# A minibinder for the bacterial elongation factor GreA/GreB

A tryptophan on a β-strand is the landmark of this site on GreA/GreB, a bacterial transcription elongation factor. Around it lie other hydrophobic side chains, bordered by a proline-bearing loop and a polar, acidic loop.

Target sequence: MSIKPKIMISSLDAERLEILLETLSQNAFPGRDDLEAELARAEVVDPEEIPPTVVTMNSTVRFRVESSAEEFCLTLVYPKDVDTSGEKISILAPVGSALLGLAQGDEIEWPKPGGGVLRVRIVEVTYQPERSGEYYR

Starting binder sequence: GLSEKEIEKLVEKLEKLAEKEFDGKGKNLEKKLQAFFELAVYVEDPDELFDKVEKKMKKKYKNKLKEVSKFFRRQQIKYYIFAMNLQ

Here is the predicted structure of the unmutated complex.
């Protein structure tokens, strides 16, 4: 297990995530303990101070799956904004909670339904609400 | 899990959806694929399902091999995201 650096999150995201977690039972999703631990150690900054390359809530990332030339987009969302498009991932999903605070160039592993993993690299944060000035979303 | 017969019906469903796409007749394909995803969550090995149908489509549409590969890779990724949101 490698040592992870602290993630950076905005004060707005930190407050909204804290409220979200308070409304859920302790066993509401399998990654809850890990997400709470990451949030507890996170560097909390004003929304204006988040680097534009960092994945925040409601950010859209362009990513590449290992050994593929194709790139795809994915938006990290709160549960209320999940849909069936296959283009939005909930903060409560395993990959979703792992995306928060990552940056361009970072890699993650996606668990596949049926077993195994996909290695995925974040190519670009194509939309970040903080960069666009949309702090209230 | 799904019975062998139910899995076979899902293979046929995805096969028909893909054929409509490559024949240029894929109206409302997005909604039909979403309905397929809702059933596919009960499949134990969804990658095997996608791979099986992809192989069939490559044999049928030999002049569209890149399009077939792109379609199935994109649908697999969308399915993984859909399935992960169900927790």
């Amino acid at each position: 297990m490698s040592i992870k650096p602290k993630i950076m999150i905005s004060s707005l995201d930190a407050e909204r995530l804290e409220i979200l977690l308070e409304t859920l039972s302790q066993n509401a999703f399998p990654g809850r303990d890990d997400l709470e631990a990451e949030l507890a150690r996170a560097e909390v900054v004003d929304p204006e101070e988040i680097p534009p390359t960092v994945v925040t809530m409601n950010s859209t990332v362009r990513f590449r799956v290992e050994s593929s030339a194709e790139e795809f987009c994915l938006t990290l969302v709160y549960p209320k904004d999940v849909d069936t498009s296959g283009e939005k991932i909930s903060i409560l999903a395993p990959v979703g909670s792992a995306l928060l605070g990552l940056a361009q160039g970072d890699e993650i592993e996606w668990p596949k339904p049926g077993g195994g993993v996909l290695r995925v690299r974040i190519v670009e944060v194509t939309y970040q609400p903080e960069r666009s000035g949309e702090y209230y979303r | 899990g799904l019975s062998e017969k139910e899995i076979e019906k899902l293979v046929e469903k995805l096969e028909k959806l893909a054929e409509k796409e490559f024949d240029g007749k894929g109206k409302n394909l997005e909604k039909k694929l979403q309905a397929f995803f809702e059933l596919a969550v009960y499949v134990e090995d969804p990658d095997e399902l996608f791979d099986k149908v992809e192989k069939k489509m490559k044999k049928k549409y030999k002049n569209k091999l890149k399009e077939v590969s792109k379609f199935f890779r994109r649908q697999q990724i969308k399915y993984y995201i859909f399935a992960m949101n169900l927790q």

Every structure and outcome here is a computed prediction, untested by experiment. Each design makes substitutions in the incumbent, the best binder so far, and is compared with it.

## Design 1

If the binder takes serine in place of Pro46, threonine in place of Lys78 and lysine in place of Met84, the predicted verdict is severe impairment. No reliable complex emerges. In the starting binder, Pro46 touches target Pro113, Lys78 pairs with target Glu87, and Met84 rests on target Ile89, Val95 and Trp110. Burying a charge among those hydrophobic residues is a plausible cost, though the substitutions cannot be separated.

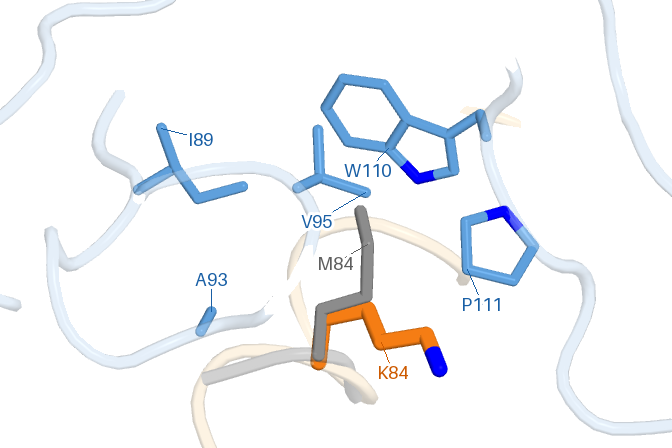
Lysine (new side chain, orange) in place of binder Met84 (old, gray), with target Ile89, Val95 and Trp110 in blue. These views use one predicted model apiece and draw its polar contacts as dashes; the text counts only contacts that most of the models share.

## Design 2

Next to the incumbent, the variant with histidine in place of Lys70 and glutamine in place of Ile81 is predicted to bind far worse. Its placement is uncertain. Binder Lys70 ordinarily touches target Glu70, while Ile81 lies against target Leu74, Gly86 and Trp110, a largely nonpolar surface that may suit an amide poorly.

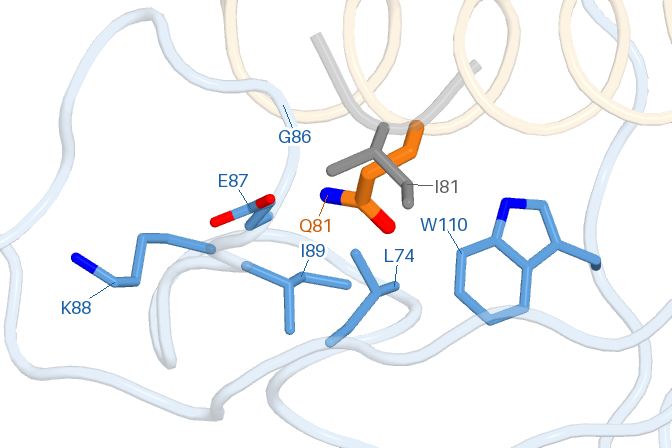
Glutamine in place of binder Ile81, with target Leu74, Gly86 and Trp110.

## Design 3

The binder bearing arginine in place of Lys78 is expected to stick about as well as the incumbent. Arginine keeps the contact with target Gly86 and the salt bridge to Glu87, and adds a hydrogen bond to the target's Ser85 backbone. That addition brings no clear benefit, and lysine stays.

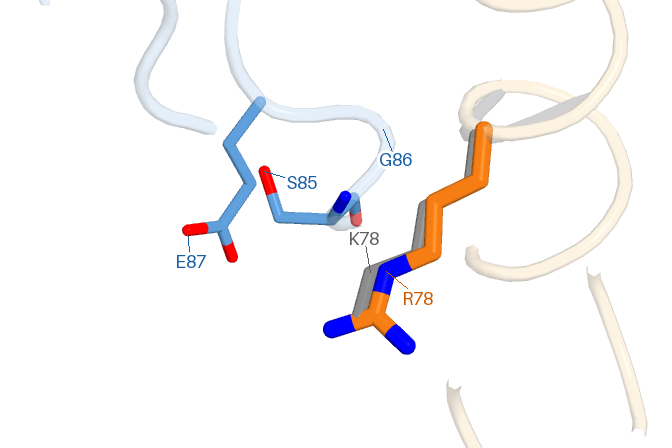
Arginine in place of binder Lys78, with target Ser85, Gly86 and Glu87.

## Design 4

If arginine is introduced in place of Lys52, the computed verdict is essentially no change. Neither side chain, on the binder's third helix, keeps steady contact with the target. Binder Ala83 now touches target Pro113, but the incumbent stands.

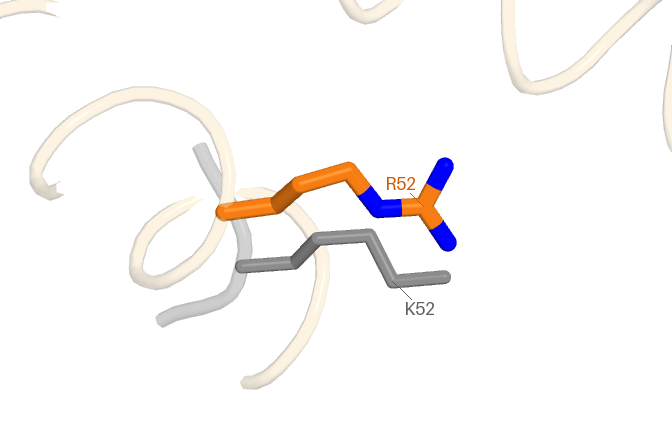
Arginine in place of binder Lys52, with no target residue near enough to draw.

## Design 5

Against the incumbent, the variant with glutamine in place of Asp47 and histidine in place of Asn85 binds far worse in the prediction. The model cannot dock it confidently. Binder Asp47 normally pairs with target Lys112, and Asn85 hydrogen-bonds to the target backbone at Lys88 and Ser90. Glutamine lacks the charge and histidine has a different shape, so either could be responsible.

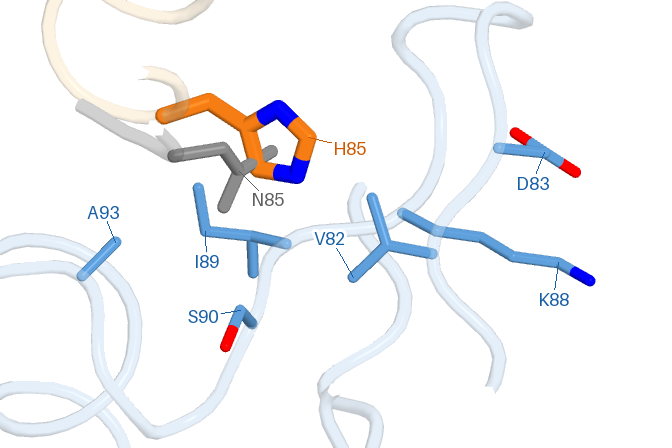
Histidine in place of binder Asn85, with target Lys88, Ile89 and Ser90.

## Design 6

The binder bearing tyrosine in place of Met84 is predicted to stick better, and becomes the incumbent. Tyrosine retains the contacts with target Ile89, Val95 and Trp110, extends to Pro111 and Pro113, and hydrogen-bonds to the Pro111 backbone. A broad ring probably fills this hydrophobic surface more fully than a thin, flexible chain. Elsewhere, binder Arg74 pairs with target Glu70, and binder Pro46 leaves target Pro113.

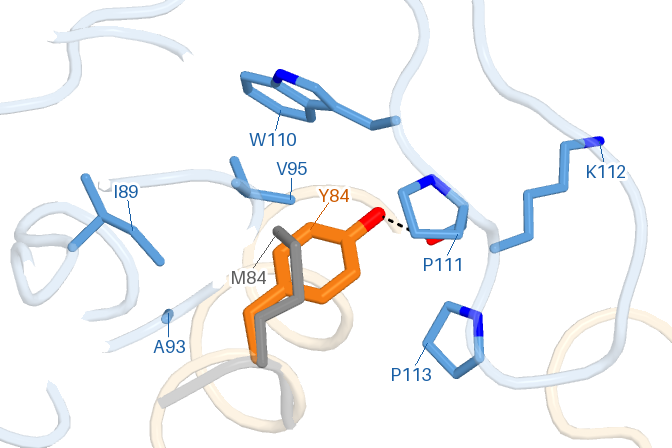
Tyrosine in place of binder Met84, with target Ile89, Val95, Trp110, Pro111 and Pro113.

## Design 7

With histidine in place of Glu44, tryptophan in place of Tyr80 and isoleucine in place of Gln87, the predicted verdict is heavy impairment. Binder Trp80 keeps target Pro113 and Leu118 but loses Lys112, whose salt bridge to binder Asp47 also disappears. The larger ring may disturb that loop. However, binder residue 87 also shifts from target Pro94 to Pro30, and residue 44 loses a faint contact with target Gly114.

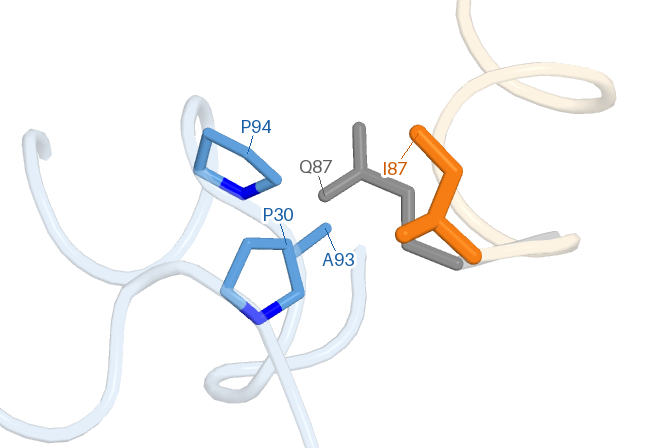
Isoleucine in place of binder Gln87, with target Pro30, Ala93 and Pro94.

## Design 8

Next to the incumbent, the variant with leucine in place of Glu38, lysine in place of Arg74 and glycine in place of Tyr84 is predicted to bind much worse. No dependable binding mode appears. Binder Glu38 has no steady contact to lose, whereas Arg74 meets target Glu70 and Phe72. Glycine is the likeliest cause, since it removes the ring covering target Trp110 and tends to weaken helices.

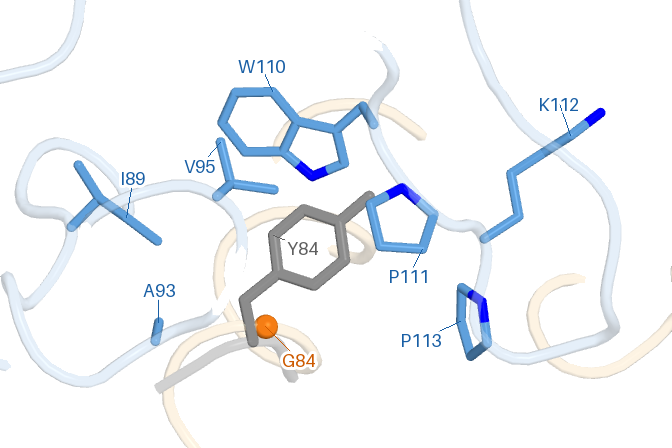
Glycine in place of binder Tyr84, with target Ile89, Val95, Trp110 and Pro113.

## Design 9

The binder bearing tryptophan in place of Asp47 and valine in place of Ile77 is expected to stick far worse than the incumbent. Binder Trp47 trades the salt bridge with target Lys112 for contact with Pro113, which binder Tyr79 leaves. Binder Val77 still reaches target Phe63 and Phe72, though with less bulk. Lost charge pairing and thinner packing may both contribute.

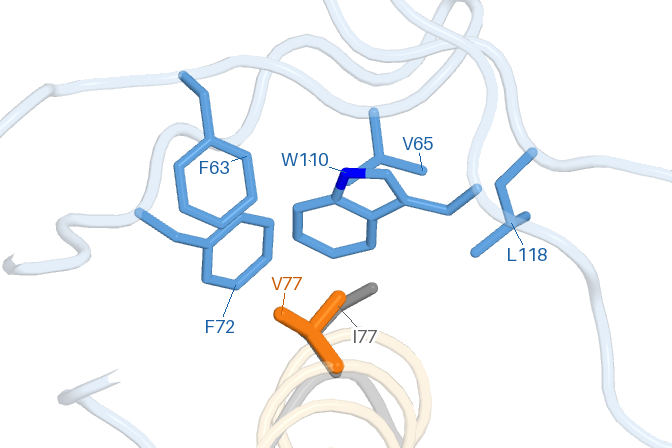
Valine in place of binder Ile77, with target Phe63, Val65 and Phe72.

## Design 10

If the binder takes phenylalanine in place of Tyr80, alanine in place of Phe82 and leucine in place of Tyr84, the computed verdict is a large impairment. Binder Phe80 moves from target Leu118 toward Trp110 and Pro111, and Ala82 touches target Thr84. Of the tyrosine's former partners, binder Leu84 keeps only target Ile89. This suggests that hydrophobicity without reach is insufficient there, although no substitution is isolated.

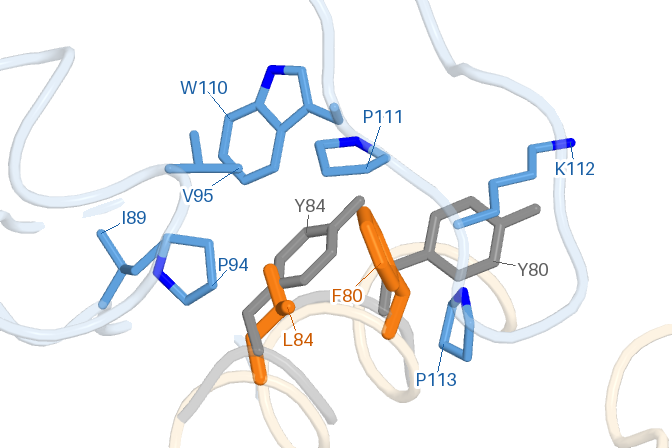
Leucine and phenylalanine in place of binder Tyr84 and Tyr80, with target Ile89, Trp110, Pro111 and Pro113.

## Design 11

Compared with the incumbent, the variant with phenylalanine in place of Ile77, phenylalanine in place of Tyr79 and valine in place of Phe82 is predicted to bind better. All three are carried forward. Binder Phe77 keeps target Phe72 and exchanges Phe63 for Leu74, Trp110 and Leu118, plausibly filling the hydrophobic patch more completely. Binder Phe79 stays on target Pro113, and Val82 settles against target Thr84, which the old ring only grazes. The credit belongs to the combination.

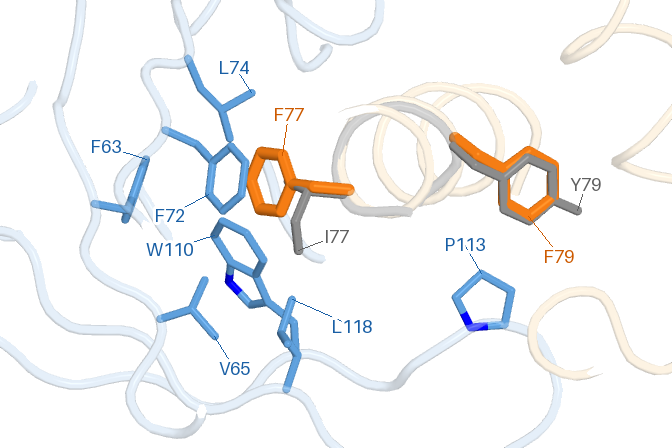
Phenylalanines in place of binder Ile77 and Tyr79, with target Phe72, Leu74, Trp110, Pro113 and Leu118.

## Design 12

The binder bearing isoleucine in place of Phe77 and serine in place of Asn85 sticks worse than the incumbent, according to the model. Binder Ile77 returns to target Phe63, Val65 and Phe72, abandoning Trp110 and its neighbors. Binder Ser85 holds the target's Ser90 backbone but loses the bond to Lys88 and the packing on Val82 and Ile89. Both replacements seem too small, and binder Asp47 also releases target Lys112.

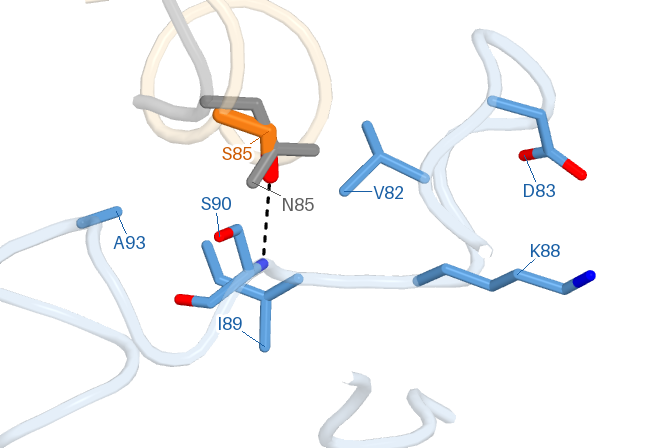
Serine in place of binder Asn85, with target Val82, Lys88, Ile89 and Ser90.

## Design 13

With tyrosine in place of Gln34, leucine in place of Arg74 and arginine in place of Tyr84, the predicted verdict is severe impairment. The complex is too uncertain to read. In the incumbent, binder Gln34 hydrogen-bonds to target Thr84 and binder Arg74 lies on target Phe72. Like design 1, this combination puts a charge at binder position 84, which hints that the hydrophobic surface opposite rejects one.

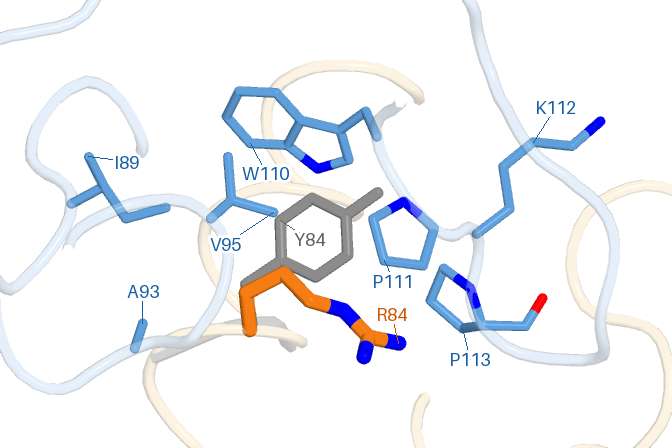
Arginine in place of binder Tyr84, with target Ile89, Val95 and Trp110.

## Design 14

Next to the incumbent, the variant with phenylalanine in place of Tyr84 is predicted to bind about equally well. The ring covers the same target residues, and only the hydrogen bond to the target's Pro111 backbone goes. The advantage over methionine therefore seems to come mainly from the ring. Tyrosine stays.

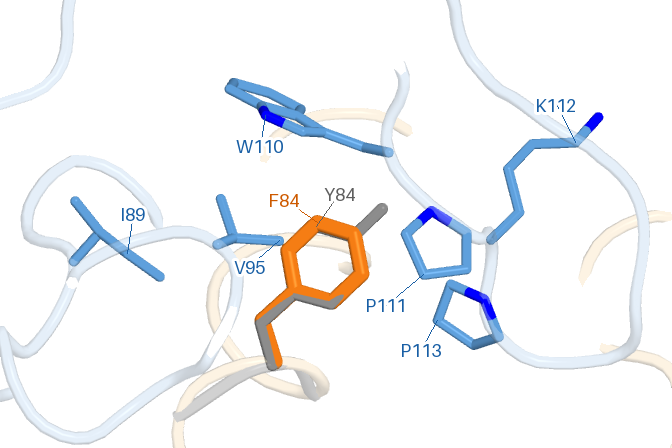
Phenylalanine in place of binder Tyr84, with target Val95, Trp110 and Pro111.

## Design 15

The binder bearing valine in place of Gln34, threonine in place of Lys78 and leucine in place of Tyr80 is expected to stick worse than the incumbent. Binder Val34 cannot hydrogen-bond to target Thr84, and Thr78 cannot form the salt bridge to target Glu87. Binder Leu80 keeps target Pro113 but loses Lys112 and Leu118. Each shorter side chain gives something up, so the cost may be shared.

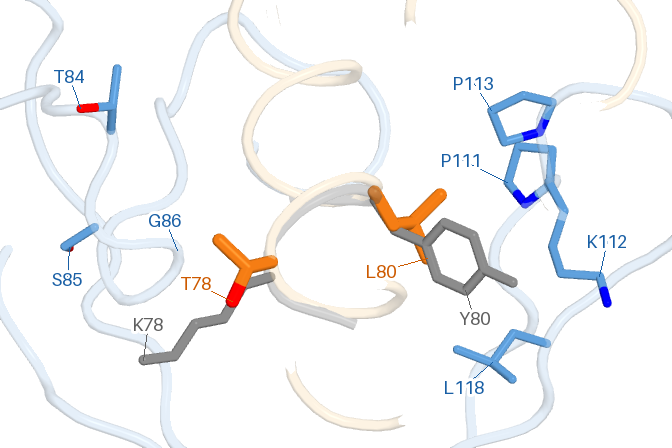
Leucine and threonine in place of binder Tyr80 and Lys78, with target Gly86, Lys112, Pro113 and Leu118.

## Design 16

If valine is introduced in place of Glu38 and arginine in place of Lys78, the computed verdict is improvement, and this becomes the incumbent. Binder Val38 keeps contact with target Thr84 while removing a negative charge near the acidic loop. Binder Arg78 exchanges the salt bridge to target Glu87 for a hydrogen bond to the Ser85 backbone, which binder Gln34 now also engages. Binder Arg73 pairs with target Glu70. Arginine alone is neutral in design 3, so the gain may depend on valine or on the changed surroundings.

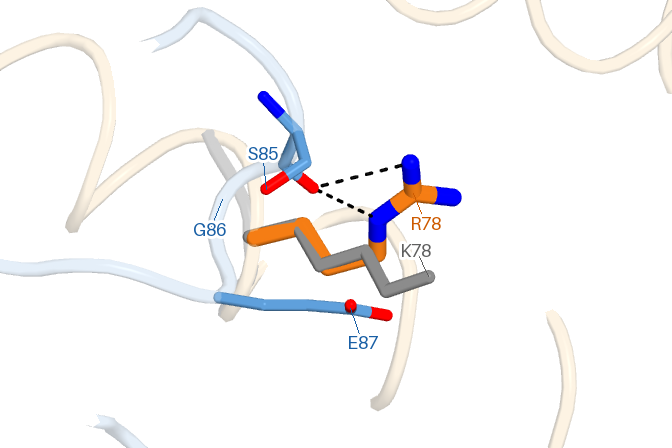
Arginine in place of binder Lys78, with target Ser85, Gly86 and Glu87.

## Design 17

Against the incumbent, the variant with methionine in place of Phe77 and glutamine in place of Asn85 is predicted to bind worse. Binder Met77 keeps target Phe72 and Leu118 but misses Leu74 and Trp110. Binder Gln85 preserves the backbone hydrogen bonds yet loses target Val82, and the binder's Arg73 and Arg74 leave target Glu70 and Phe72. Losing the ring may matter most, though that is not tested alone.

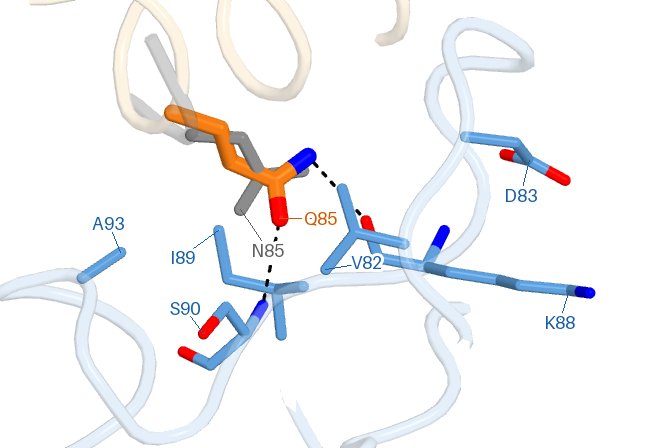
Glutamine in place of binder Asn85, with target Val82, Lys88 and Ser90.

## Design 18

The binder bearing valine in place of Ala83 sticks far worse than the incumbent in the prediction. Both side chains touch target Pro113. With valine, binder Val41, Tyr42 and Glu44 gain contacts along that loop, while binder Gln34 loses target Thr84 and Ser85. The extra bulk may tilt the binder away from the acidic loop.

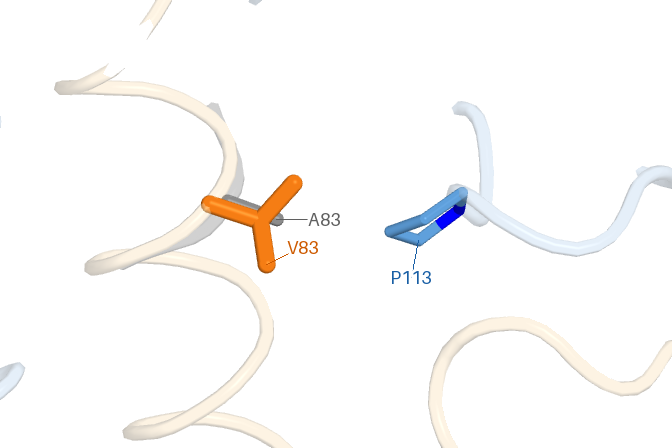
Valine in place of binder Ala83, with target Pro113.

## Design 19

With glycine in place of Tyr42, glutamate in place of Asp47 and lysine in place of Arg74, the predicted verdict is little change, and the incumbent remains. Binder position 42 has no steady contact either way, and Glu47 preserves the salt bridge to target Lys112. Binder Lys74 stays on target Phe72 but drops arginine's pairing with Glu87. Binder Phe79 and Ala83 also leave target Pro113, without evident cost.

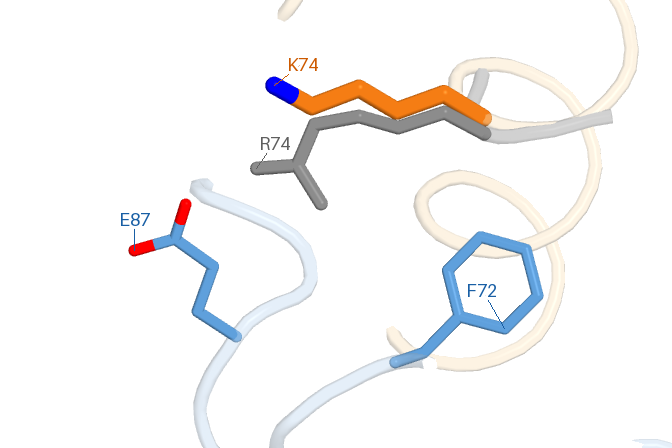
Lysine in place of binder Arg74, with target Phe72 and Glu87.

## The final binder

Design 16 is the best overall, with a confidently modelled interface and far better predicted binding than the start. It carries Val38, Phe77, Arg78, Phe79, Val82 and Tyr84.

Final sequence: GLSEKEIEKLVEKLEKLAEKEFDGKGKNLEKKLQAFFVLAVYVEDPDELFDKVEKKMKKKYKNKLKEVSKFFRRQQFRFYIVAYNLQ

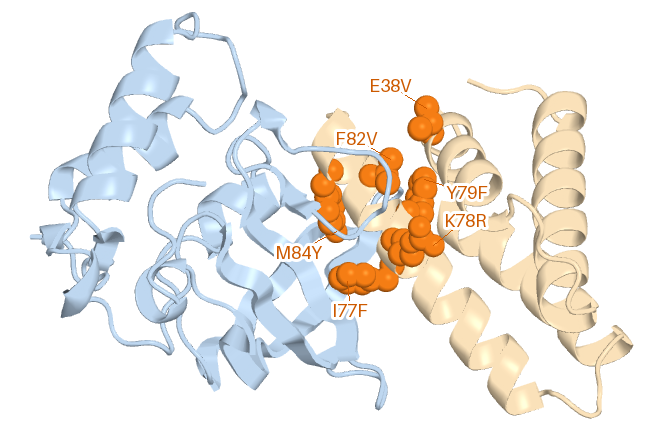
The final complex, with the target pale blue, the binder pale orange and side chains differing from the start as orange spheres.

## What this target wants

The predictions favor a hydrophobic face on the binder's fourth helix, presented to target Trp110 and its neighbors. The clearest preference is an aromatic ring at binder position 84, either tyrosine or phenylalanine. The best designs also have Phe77, Ile81 and Tyr80, and keep a small alanine at 83 against target Pro113.

At the rim, they favor binder Asn85 against the target backbone at Lys88 and Ser90, an acidic residue at binder position 47 opposite target Lys112, and binder Gln34 with a long basic side chain at 78 along the target's Thr84 to Glu87 loop. Most of these preferences are inferred from combined substitutions.

Among binder changes, the predictions argue against valine at 83 and, less directly, against charged or small residues at 84, a polar one at 81, and loss of the ring at 77 or the charge at 47. An extra hydrogen bond alone does not assure better predicted binding.